Engineer: What surface does this nanobody cover on its target, a pyridoxamine 5'-phosphate oxidase family protein from Pseudomonas?

The target sequence is: MIEITADMEVIIKQAILSSVVTFNENGTPNVSLKASLTVVSGGLYFIDIASPQTILNLRLNPAVEINVIDITQRRGYRFKGRALILLSNEDEFLVIANWVRAANGPEHPVHHVIKIEATSITPLLSPARVYGQSSSKSK

The starting nanobody is: QVQLVESGGGLVQAGGSLRLSCAASGFTSNSKNMAWYRQAPGKEREWVAAIQWSDGDTKYADSVKGRFTISRDNAKNTVYLQMNSLKPEDTAVYYCYVFDRRGYWGQGTQVTVSA

In silico complex, binder last:
């Protein structure tokens, strides 16, 4: 199992938004923006409020990609994996729903909680950021 | 074998303070999420506060914000709930809860706030 590192948690908190990519039935991509990507107890989750296409897609094909970018640091992560739609009676659902409602308000809707089982995590680095760091090596 | 031991409950007058403790043992990682819930007679159990062990981030229910503080002692593997400005509606059995891959509940400690 791929581990969620402390750096990944920092980037997720600082990015504010993530892009969640799913497959439509006809094979075309679907992208939704989520502010709820979070790490709790080493697990990666987001909640769904009003993205019915994303949920429909995940029920048919759990393949998912999530990109998160910290614009200030010009870096981020690409998470590839499988989505699990949690049942409302599961302990994980309870924990994530309470965590998100505390951040957004007690009336914040939590229609679905989605756990991401990452199979691949790739750093996303701006070429300019990497090149800028490399310029110190010419000394 | 996870074990949760709550303490610090009791009887207190309105406006007073109490500090609850929950000592946790049997966990295999530092990624656990620890929380307090409470249940008043005839009501459903409600979430009160939580702390993420990995980074110390905390969350509170609106009904307790500004009055209650959750904290941790890493060396003792213990979570605390400092309850200030207590009100009669805070009367409940307070439960420690730990999520570490699955959920675990303590036995509860009674808090009674008299007018």
């Amino acid at each position: 199992m791929i581990e969620i590192t402390a750096d990944m948690e920092v980037i997720i908190k600082q990015a504010i938004l993530s892009s969640v990519v799913t497959f439509n039935e006809n094979g075309t991509p679907n992208v939704s923006l989520k502010a709820s990507l979070t790490v709790v107890s080493g697990g990666l989750y987001f909640i769904d409020i009003a993205s019915p296409q994303t949920i429909l897609n995940l029920r048919l094909n759990p393949a998912v990609e999530i990109n998160v970018i910290d614009i200030t640091q010009r870096r981020g992560y690409r998470f590839k994996g499988r989505a699990l739609i949690l049942l409302s009676n599961e302990d994980e659902f309870l924990v994530i729903a309470n965590w998100v409602r505390a951040a957004n308000g007690p009336e914040h809707p939590v229609h679905h909680v989605i756990k991401i089982e990452a199979t691949s995590i790739t750093p996303l680095l701006s070429p300019a950021r990497v090149y800028g760091q490399s310029s110190s090596k010419s000394k | 074998q996870v074990q949760l031991v709550e303490s610090g409950g009791g009887l207190v007058q309105a406006g007073g303070s109490l500090r609850l403790s929950c000592a946790a043992s049997g966990f295999t990682s530092n990624s656990k999420n620890m929380a307090w819930y409470r249940q008043a007679p005839g009501k459903e159990r409600e979430w009160v506060a939580a702390i993420q062990w990995s980074d110390g981030d905390t969350k509170y229910a609106d009904s307790v914000k500004g009055r209650f503080t959750i904290s941790r002692d890493n060396a003792k593997n213990t979570v605390y709930l400092q309850m200030n400005s207590l009100k009669p509606e805070d009367t409940a059995v307070y439960y420690c809860y730990v999520f570490d891959r699955r959920g675990y509940w303590g036995q509860g400690t009674q808090v009674t706030v008299s007018a």

Analyst: It covers a helical stretch of the target that includes Asp91, Glu92, Val95, Asn98, Trp99 and Ala102, together with strand residues Val39 and Val40 and loop residue Ser41. Another target helix presents the charged Glu9 and Lys13. All structures and binding effects here are computed estimates that only experiments could confirm.

Engineer: The starting nanobody is our working design. What happens when its alanine 50 changes to leucine?

Analyst: The modelled interface deteriorates. Ala50, in the binder's CDR2, rests against target Trp99, and the leucine variant has no reliable pose. There may be room beside that ring for only a small side chain, so alanine stays.

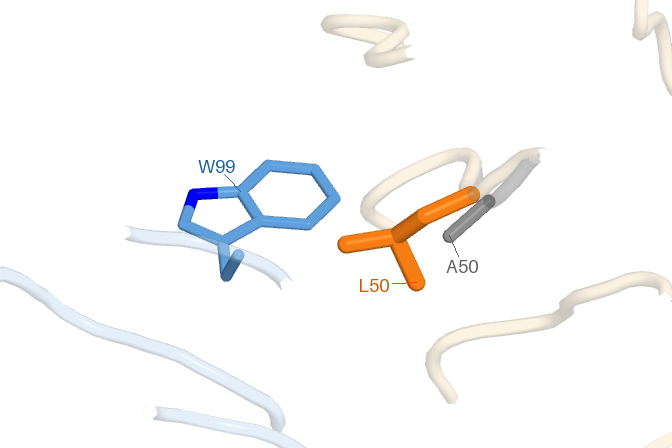
Binder alanine 50 to leucine, overlaid on the earlier pose near target Trp99, with the old side chain gray, the new one orange and target residues blue. Here and below, any dashes link polar atoms that lie close in one sampled model; the text follows the consensus of the predictions, so the two can differ.

Engineer: How about lysine 59 to phenylalanine, also in CDR2?

Analyst: That is predicted to weaken binding. Lysine lies along target Trp99 and Ala102, whereas with phenylalanine the binder cannot be placed with confidence. A rigid, uncharged ring may be a poor substitute for a flexible chain with a charged tip.

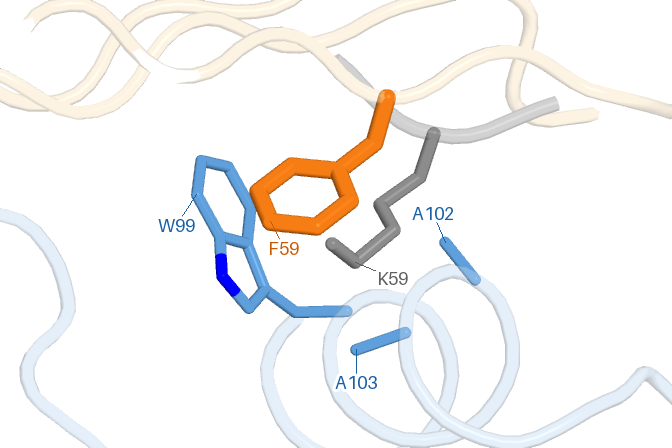
Binder lysine 59 to phenylalanine, with target Trp99, Ala102 and Ala103.

Engineer: What does glycine 103 to lysine do in CDR3?

Analyst: The variant is less likely to bind, by the model. Glycine's backbone hydrogen-bonds to target Asp91. Lysine could in principle pair with that acid, but no dependable pose emerges. Perhaps the loop needs glycine's flexibility or small size.

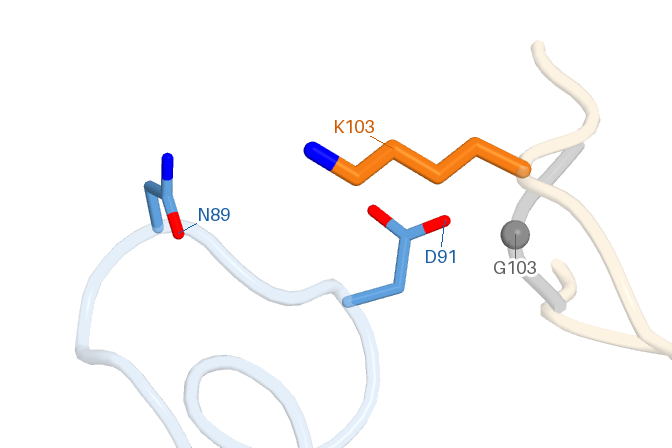
Binder glycine 103 to lysine, overlaid on the earlier pose near target Asn89 and Asp91.

Engineer: And asparagine 33 to lysine, in CDR1?

Analyst: Predicted binding weakens, so the working design is still the starting one. Asparagine touches target Val40, and with lysine the binder's placement is uncertain. A charge is probably costly beside this nonpolar side chain.

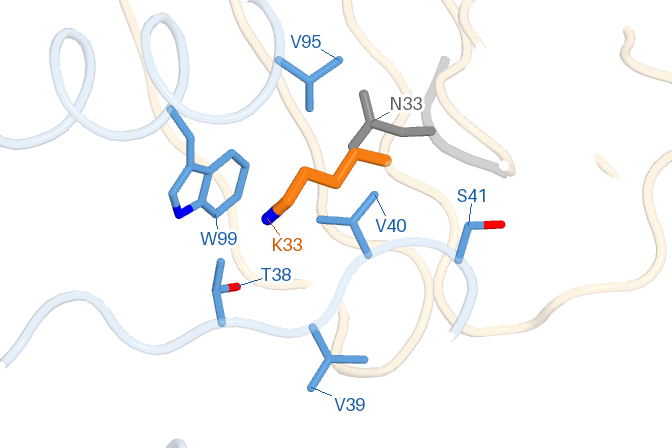
Binder asparagine 33 to lysine, with target Val40, Ser41, Val95 and Trp99.

Engineer: The next step changes the binder's lysine 59 to arginine. What follows?

Analyst: The modelled interface improves, and Arg59 enters the working design. It keeps the contacts with target Trp99 and Ala102, reaches target Ala103 and adds a hydrogen bond to the backbone of target Trp99. The charge is unchanged, so the gain plausibly comes from arginine's longer reach and its flat, hydrogen-donating guanidinium group.

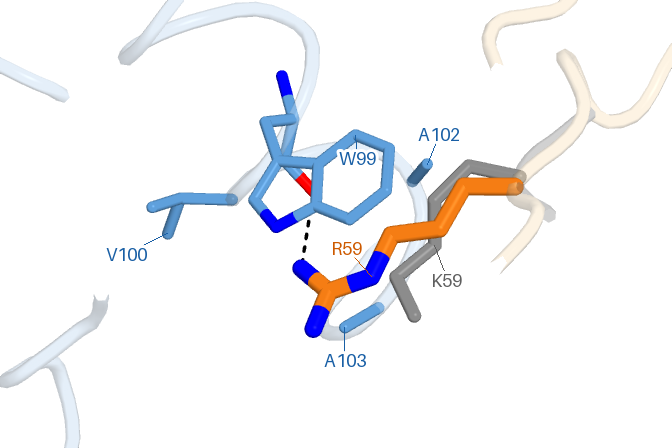
Binder lysine 59 to arginine, with target Trp99, Ala102 and Ala103.

Engineer: What about phenylalanine 99 to methionine, in the binder's CDR3?

Analyst: This change is predicted to weaken binding. Methionine keeps the backbone hydrogen bond to target Ser41 and the packing against target Ser41, Glu92 and Val95. Nearby, binder Ser31 loses its hold on target Ser41, while binder Asn33 gains a backbone hydrogen bond to it. The contacts do not clearly explain the result, though a flexible chain may fill the space less well than a ring.

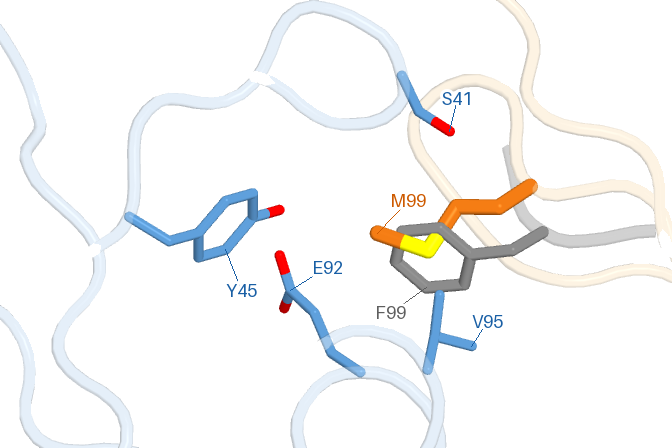
Binder phenylalanine 99 to methionine, with target Ser41, Tyr45, Glu92 and Val95.

Engineer: And phenylalanine 99 to tryptophan at the same site?

Analyst: By the model, this variant is more likely to bind, and it becomes the working design. The backbone hydrogen bond to target Ser41 remains, as does packing against target Glu92 and Val95. The residue now lies against target Asp91 in place of Ser41, which suggests that the larger ring covers the helix better. Both chains now have a Trp99.

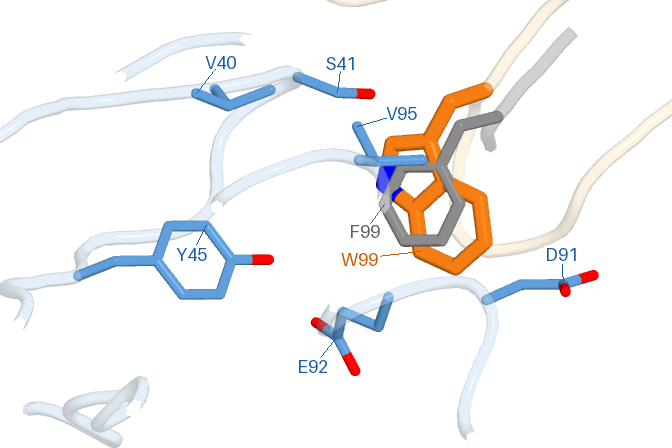
Binder phenylalanine 99 to tryptophan, with target Ser41, Asp91, Glu92 and Val95.

Engineer: In CDR2, how does aspartate 55 to glutamate fare?

Analyst: The modelled interface deteriorates sharply. Aspartate forms a salt bridge with target Lys13 while sitting close to the like-charged target Glu9. Glutamate keeps the charge but yields no trustworthy pose. Its extra carbon may misplace the acid between those two residues.

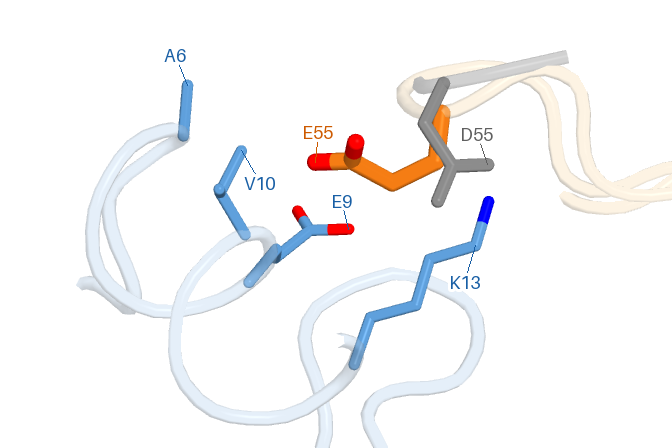
Binder aspartate 55 to glutamate, overlaid on the earlier pose near target Glu9 and Lys13.

Engineer: What if the change is aspartate 55 to methionine?

Analyst: Binding is predicted to be much weaker. Methionine would remove any repulsion from target Glu9, but it also gives up the salt bridge to target Lys13, and the pose becomes uncertain. Together, these two steps suggest that both the charge and the length of aspartate matter.

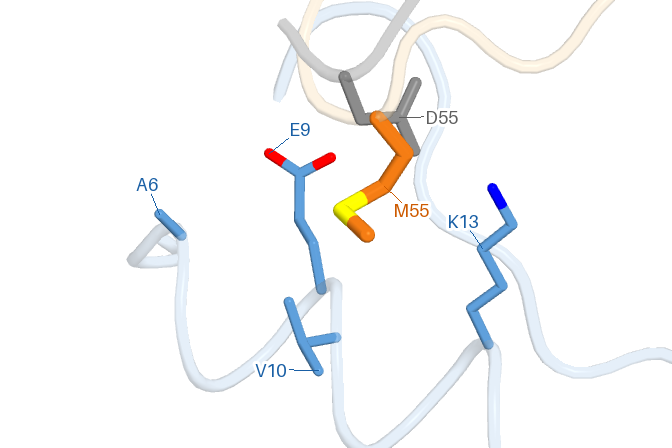
Binder aspartate 55 to methionine, overlaid on the earlier pose near target Glu9 and Lys13.

Engineer: What comes of changing the binder's arginine 59 to lysine, now that its CDR3 carries tryptophan?

Analyst: The modelled interface deteriorates, so arginine stays. Lysine still touches target Trp99 and Ala102, but loses the backbone hydrogen bond and the contact with target Ala103. These are the same contacts that arginine gains in the earlier step.

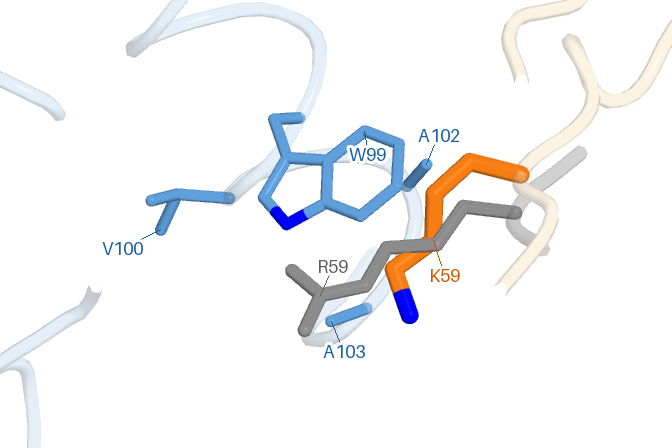
Binder arginine 59 to lysine, with target Trp99, Ala102 and Ala103.

Engineer: Over in CDR1, what about serine 31 to leucine?

Analyst: The model makes that variant far less likely to bind. Serine sits against target Ser41 and hydrogen-bonds to it through the backbone. Leucine has the same backbone groups, yet no reliable pose results, so its bulk may prevent that close approach.

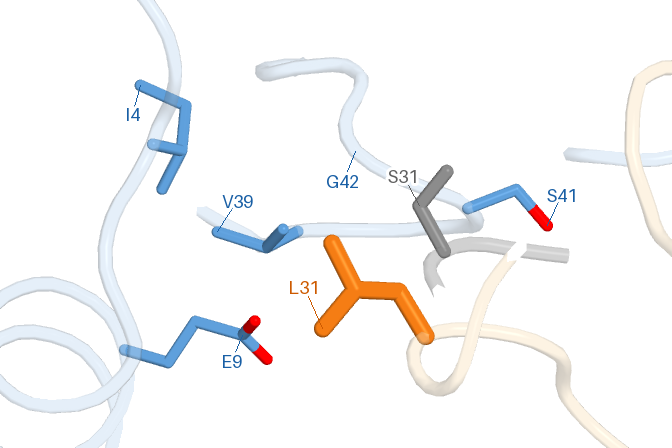
Binder serine 31 to leucine, with target Val39, Ser41 and Gly42.

Engineer: How does the binder respond to arginine 59 to glutamine?

Analyst: Predicted binding weakens greatly. Arginine's contacts span target Trp99, Ala102 and Ala103, while the glutamine variant has no settled placement. Glutamine can donate hydrogen bonds, but it is shorter and neutral, so that ability alone appears insufficient.

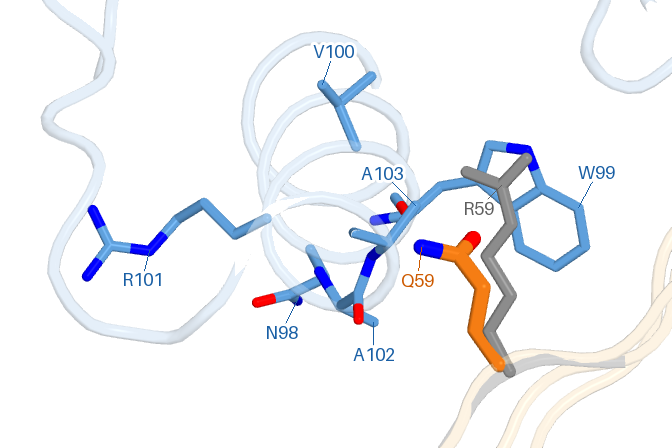
Binder arginine 59 to glutamine, overlaid on the earlier pose near target Trp99, Ala102 and Ala103.

Engineer: And arginine 59 to asparagine?

Analyst: The modelled interface again deteriorates severely, with no convincing pose. Asparagine is shorter still, and probably can neither lie along the target helix nor reach its backbone as arginine does. The variants here point to a preference for length together with positive charge.

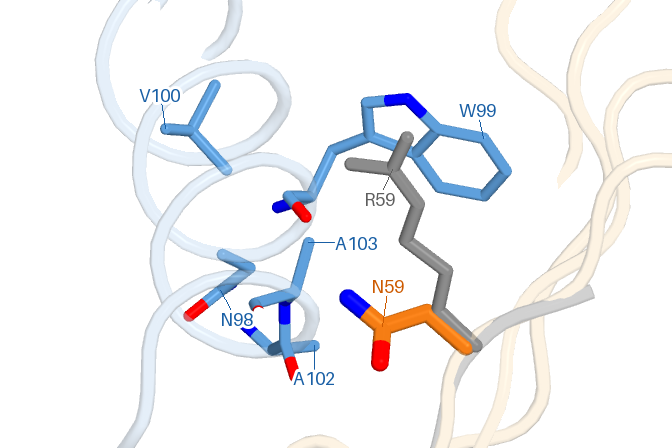
Binder arginine 59 to asparagine, overlaid on the earlier pose near target Trp99, Ala102 and Ala103.

Engineer: What does asparagine 33 to tyrosine do in CDR1?

Analyst: It is predicted to strengthen binding greatly, and Tyr33 joins the working design. Where asparagine touches only target Val40, tyrosine also meets target Val95 and Trp99. Its ring seems to bridge the strand and the helix, covering a hydrophobic patch that the small amide cannot span.

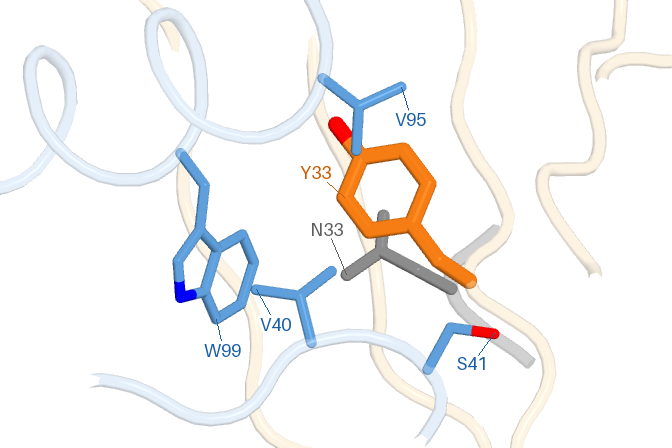
Binder asparagine 33 to tyrosine, with target Val40, Val95 and Trp99.

Engineer: In CDR2, how about alanine 50 to lysine?

Analyst: That variant is much less likely to bind, by the model. Alanine's contact with target Trp99 gives way to an uncertain pose. As with leucine, crowding is a likely cause, and lysine may add the cost of burying a charge.

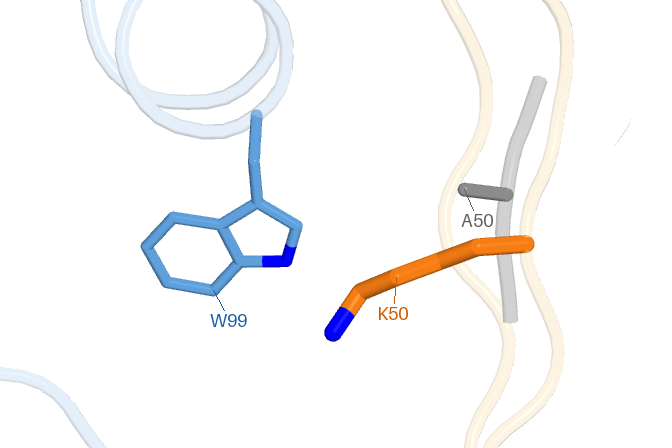
Binder alanine 50 to lysine, with target Trp99.

Engineer: And serine 54 to threonine, in the same loop?

Analyst: The modelled interface is essentially unchanged, and the working design keeps serine. Either residue only grazes target Glu9, so the added methyl group presumably has little to gain or disturb.

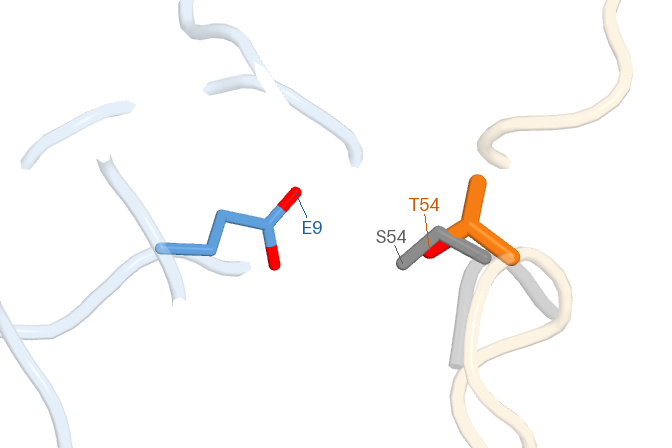
Binder serine 54 to threonine, with target Glu9.

Engineer: What happens in a step that changes the binder's tyrosine 33 to aspartate?

Analyst: Predicted binding falls steeply. The ring that covers target Val40, Val95 and Trp99 is gone, and the binder cannot be placed reliably. Since lysine also does poorly here, this patch appears to disfavor charge of either sign.

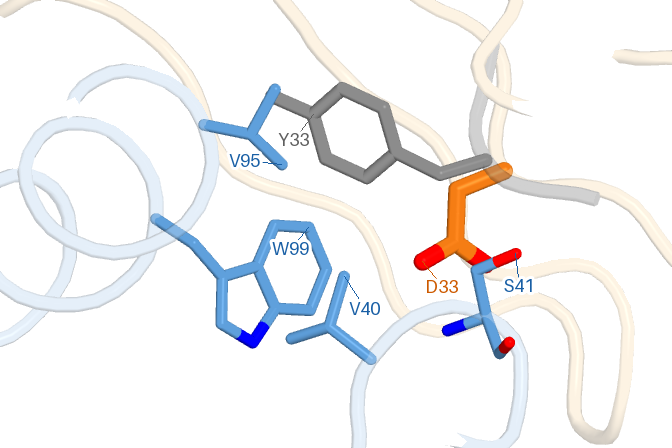
Binder tyrosine 33 to aspartate, overlaid on the earlier pose near target Val40, Val95 and Trp99.

Engineer: How does aspartate 57 to phenylalanine turn out, in CDR2?

Analyst: The modelled interface deteriorates greatly. Aspartate makes a salt bridge with target Lys13 and rests against target Trp99, while the phenylalanine variant lacks a dependable pose. Loss of the charge pair, added bulk or both could be responsible.

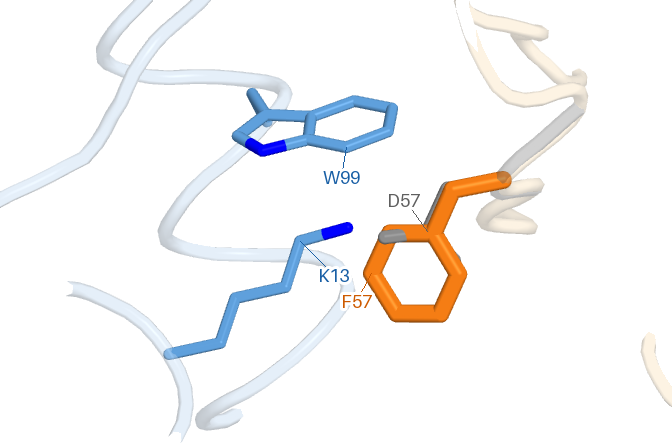
Binder aspartate 57 to phenylalanine, with target Lys13 and Trp99.

Engineer: Which design comes out best overall?

Analyst: The one combining asparagine 33 to tyrosine, lysine 59 to arginine and phenylalanine 99 to tryptophan. By the model, it is far more likely to bind than the starting nanobody, although confidence in its predicted interface is moderate.

Its sequence is: QVQLVESGGGLVQAGGSLRLSCAASGFTSNSKYMAWYRQAPGKEREWVAAIQWSDGDTRYADSVKGRFTISRDNAKNTVYLQMNSLKPEDTAVYYCYVWDRRGYWGQGTQVTVSA

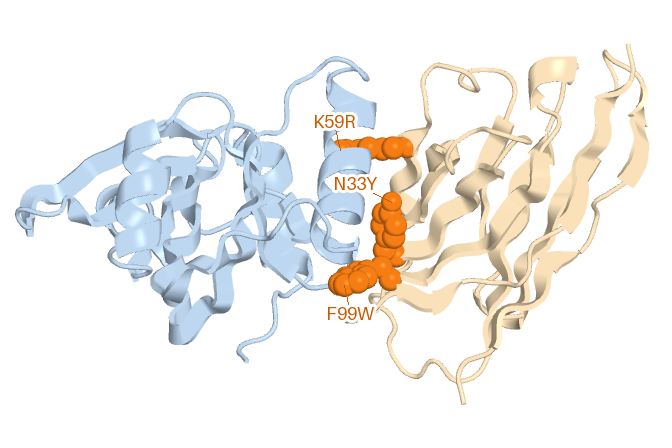
The whole final complex, with the target pale blue, the binder pale orange and the side chains that differ from the start as orange spheres.

Engineer: So what does this target want from a binder?

Analyst: The predictions favor aromatic rings over its nonpolar surface. Binder Tyr33, which brings the largest predicted gain, spans target Val40, Val95 and Trp99, and binder Trp99 lies along target Asp91, Glu92 and Val95. At binder position 59 they favor arginine, which both follows the helix and hydrogen-bonds to its backbone.

They also favor keeping binder Asp55 and Asp57 paired with target Lys13, and keeping binder Ser31, Ala50 and Gly103 small. Binder Tyr37, Trp47, Gln52, Asp62, Lys65 and Tyr97 make modelled contacts too, but no step tests them.

The changes to avoid, by the model, are extra bulk at the binder's small residues, a charge at its position 33, a flexible chain in place of the ring at 99, a shorter or neutral residue at 59, a longer acid at 55 and the loss of either acid facing target Lys13.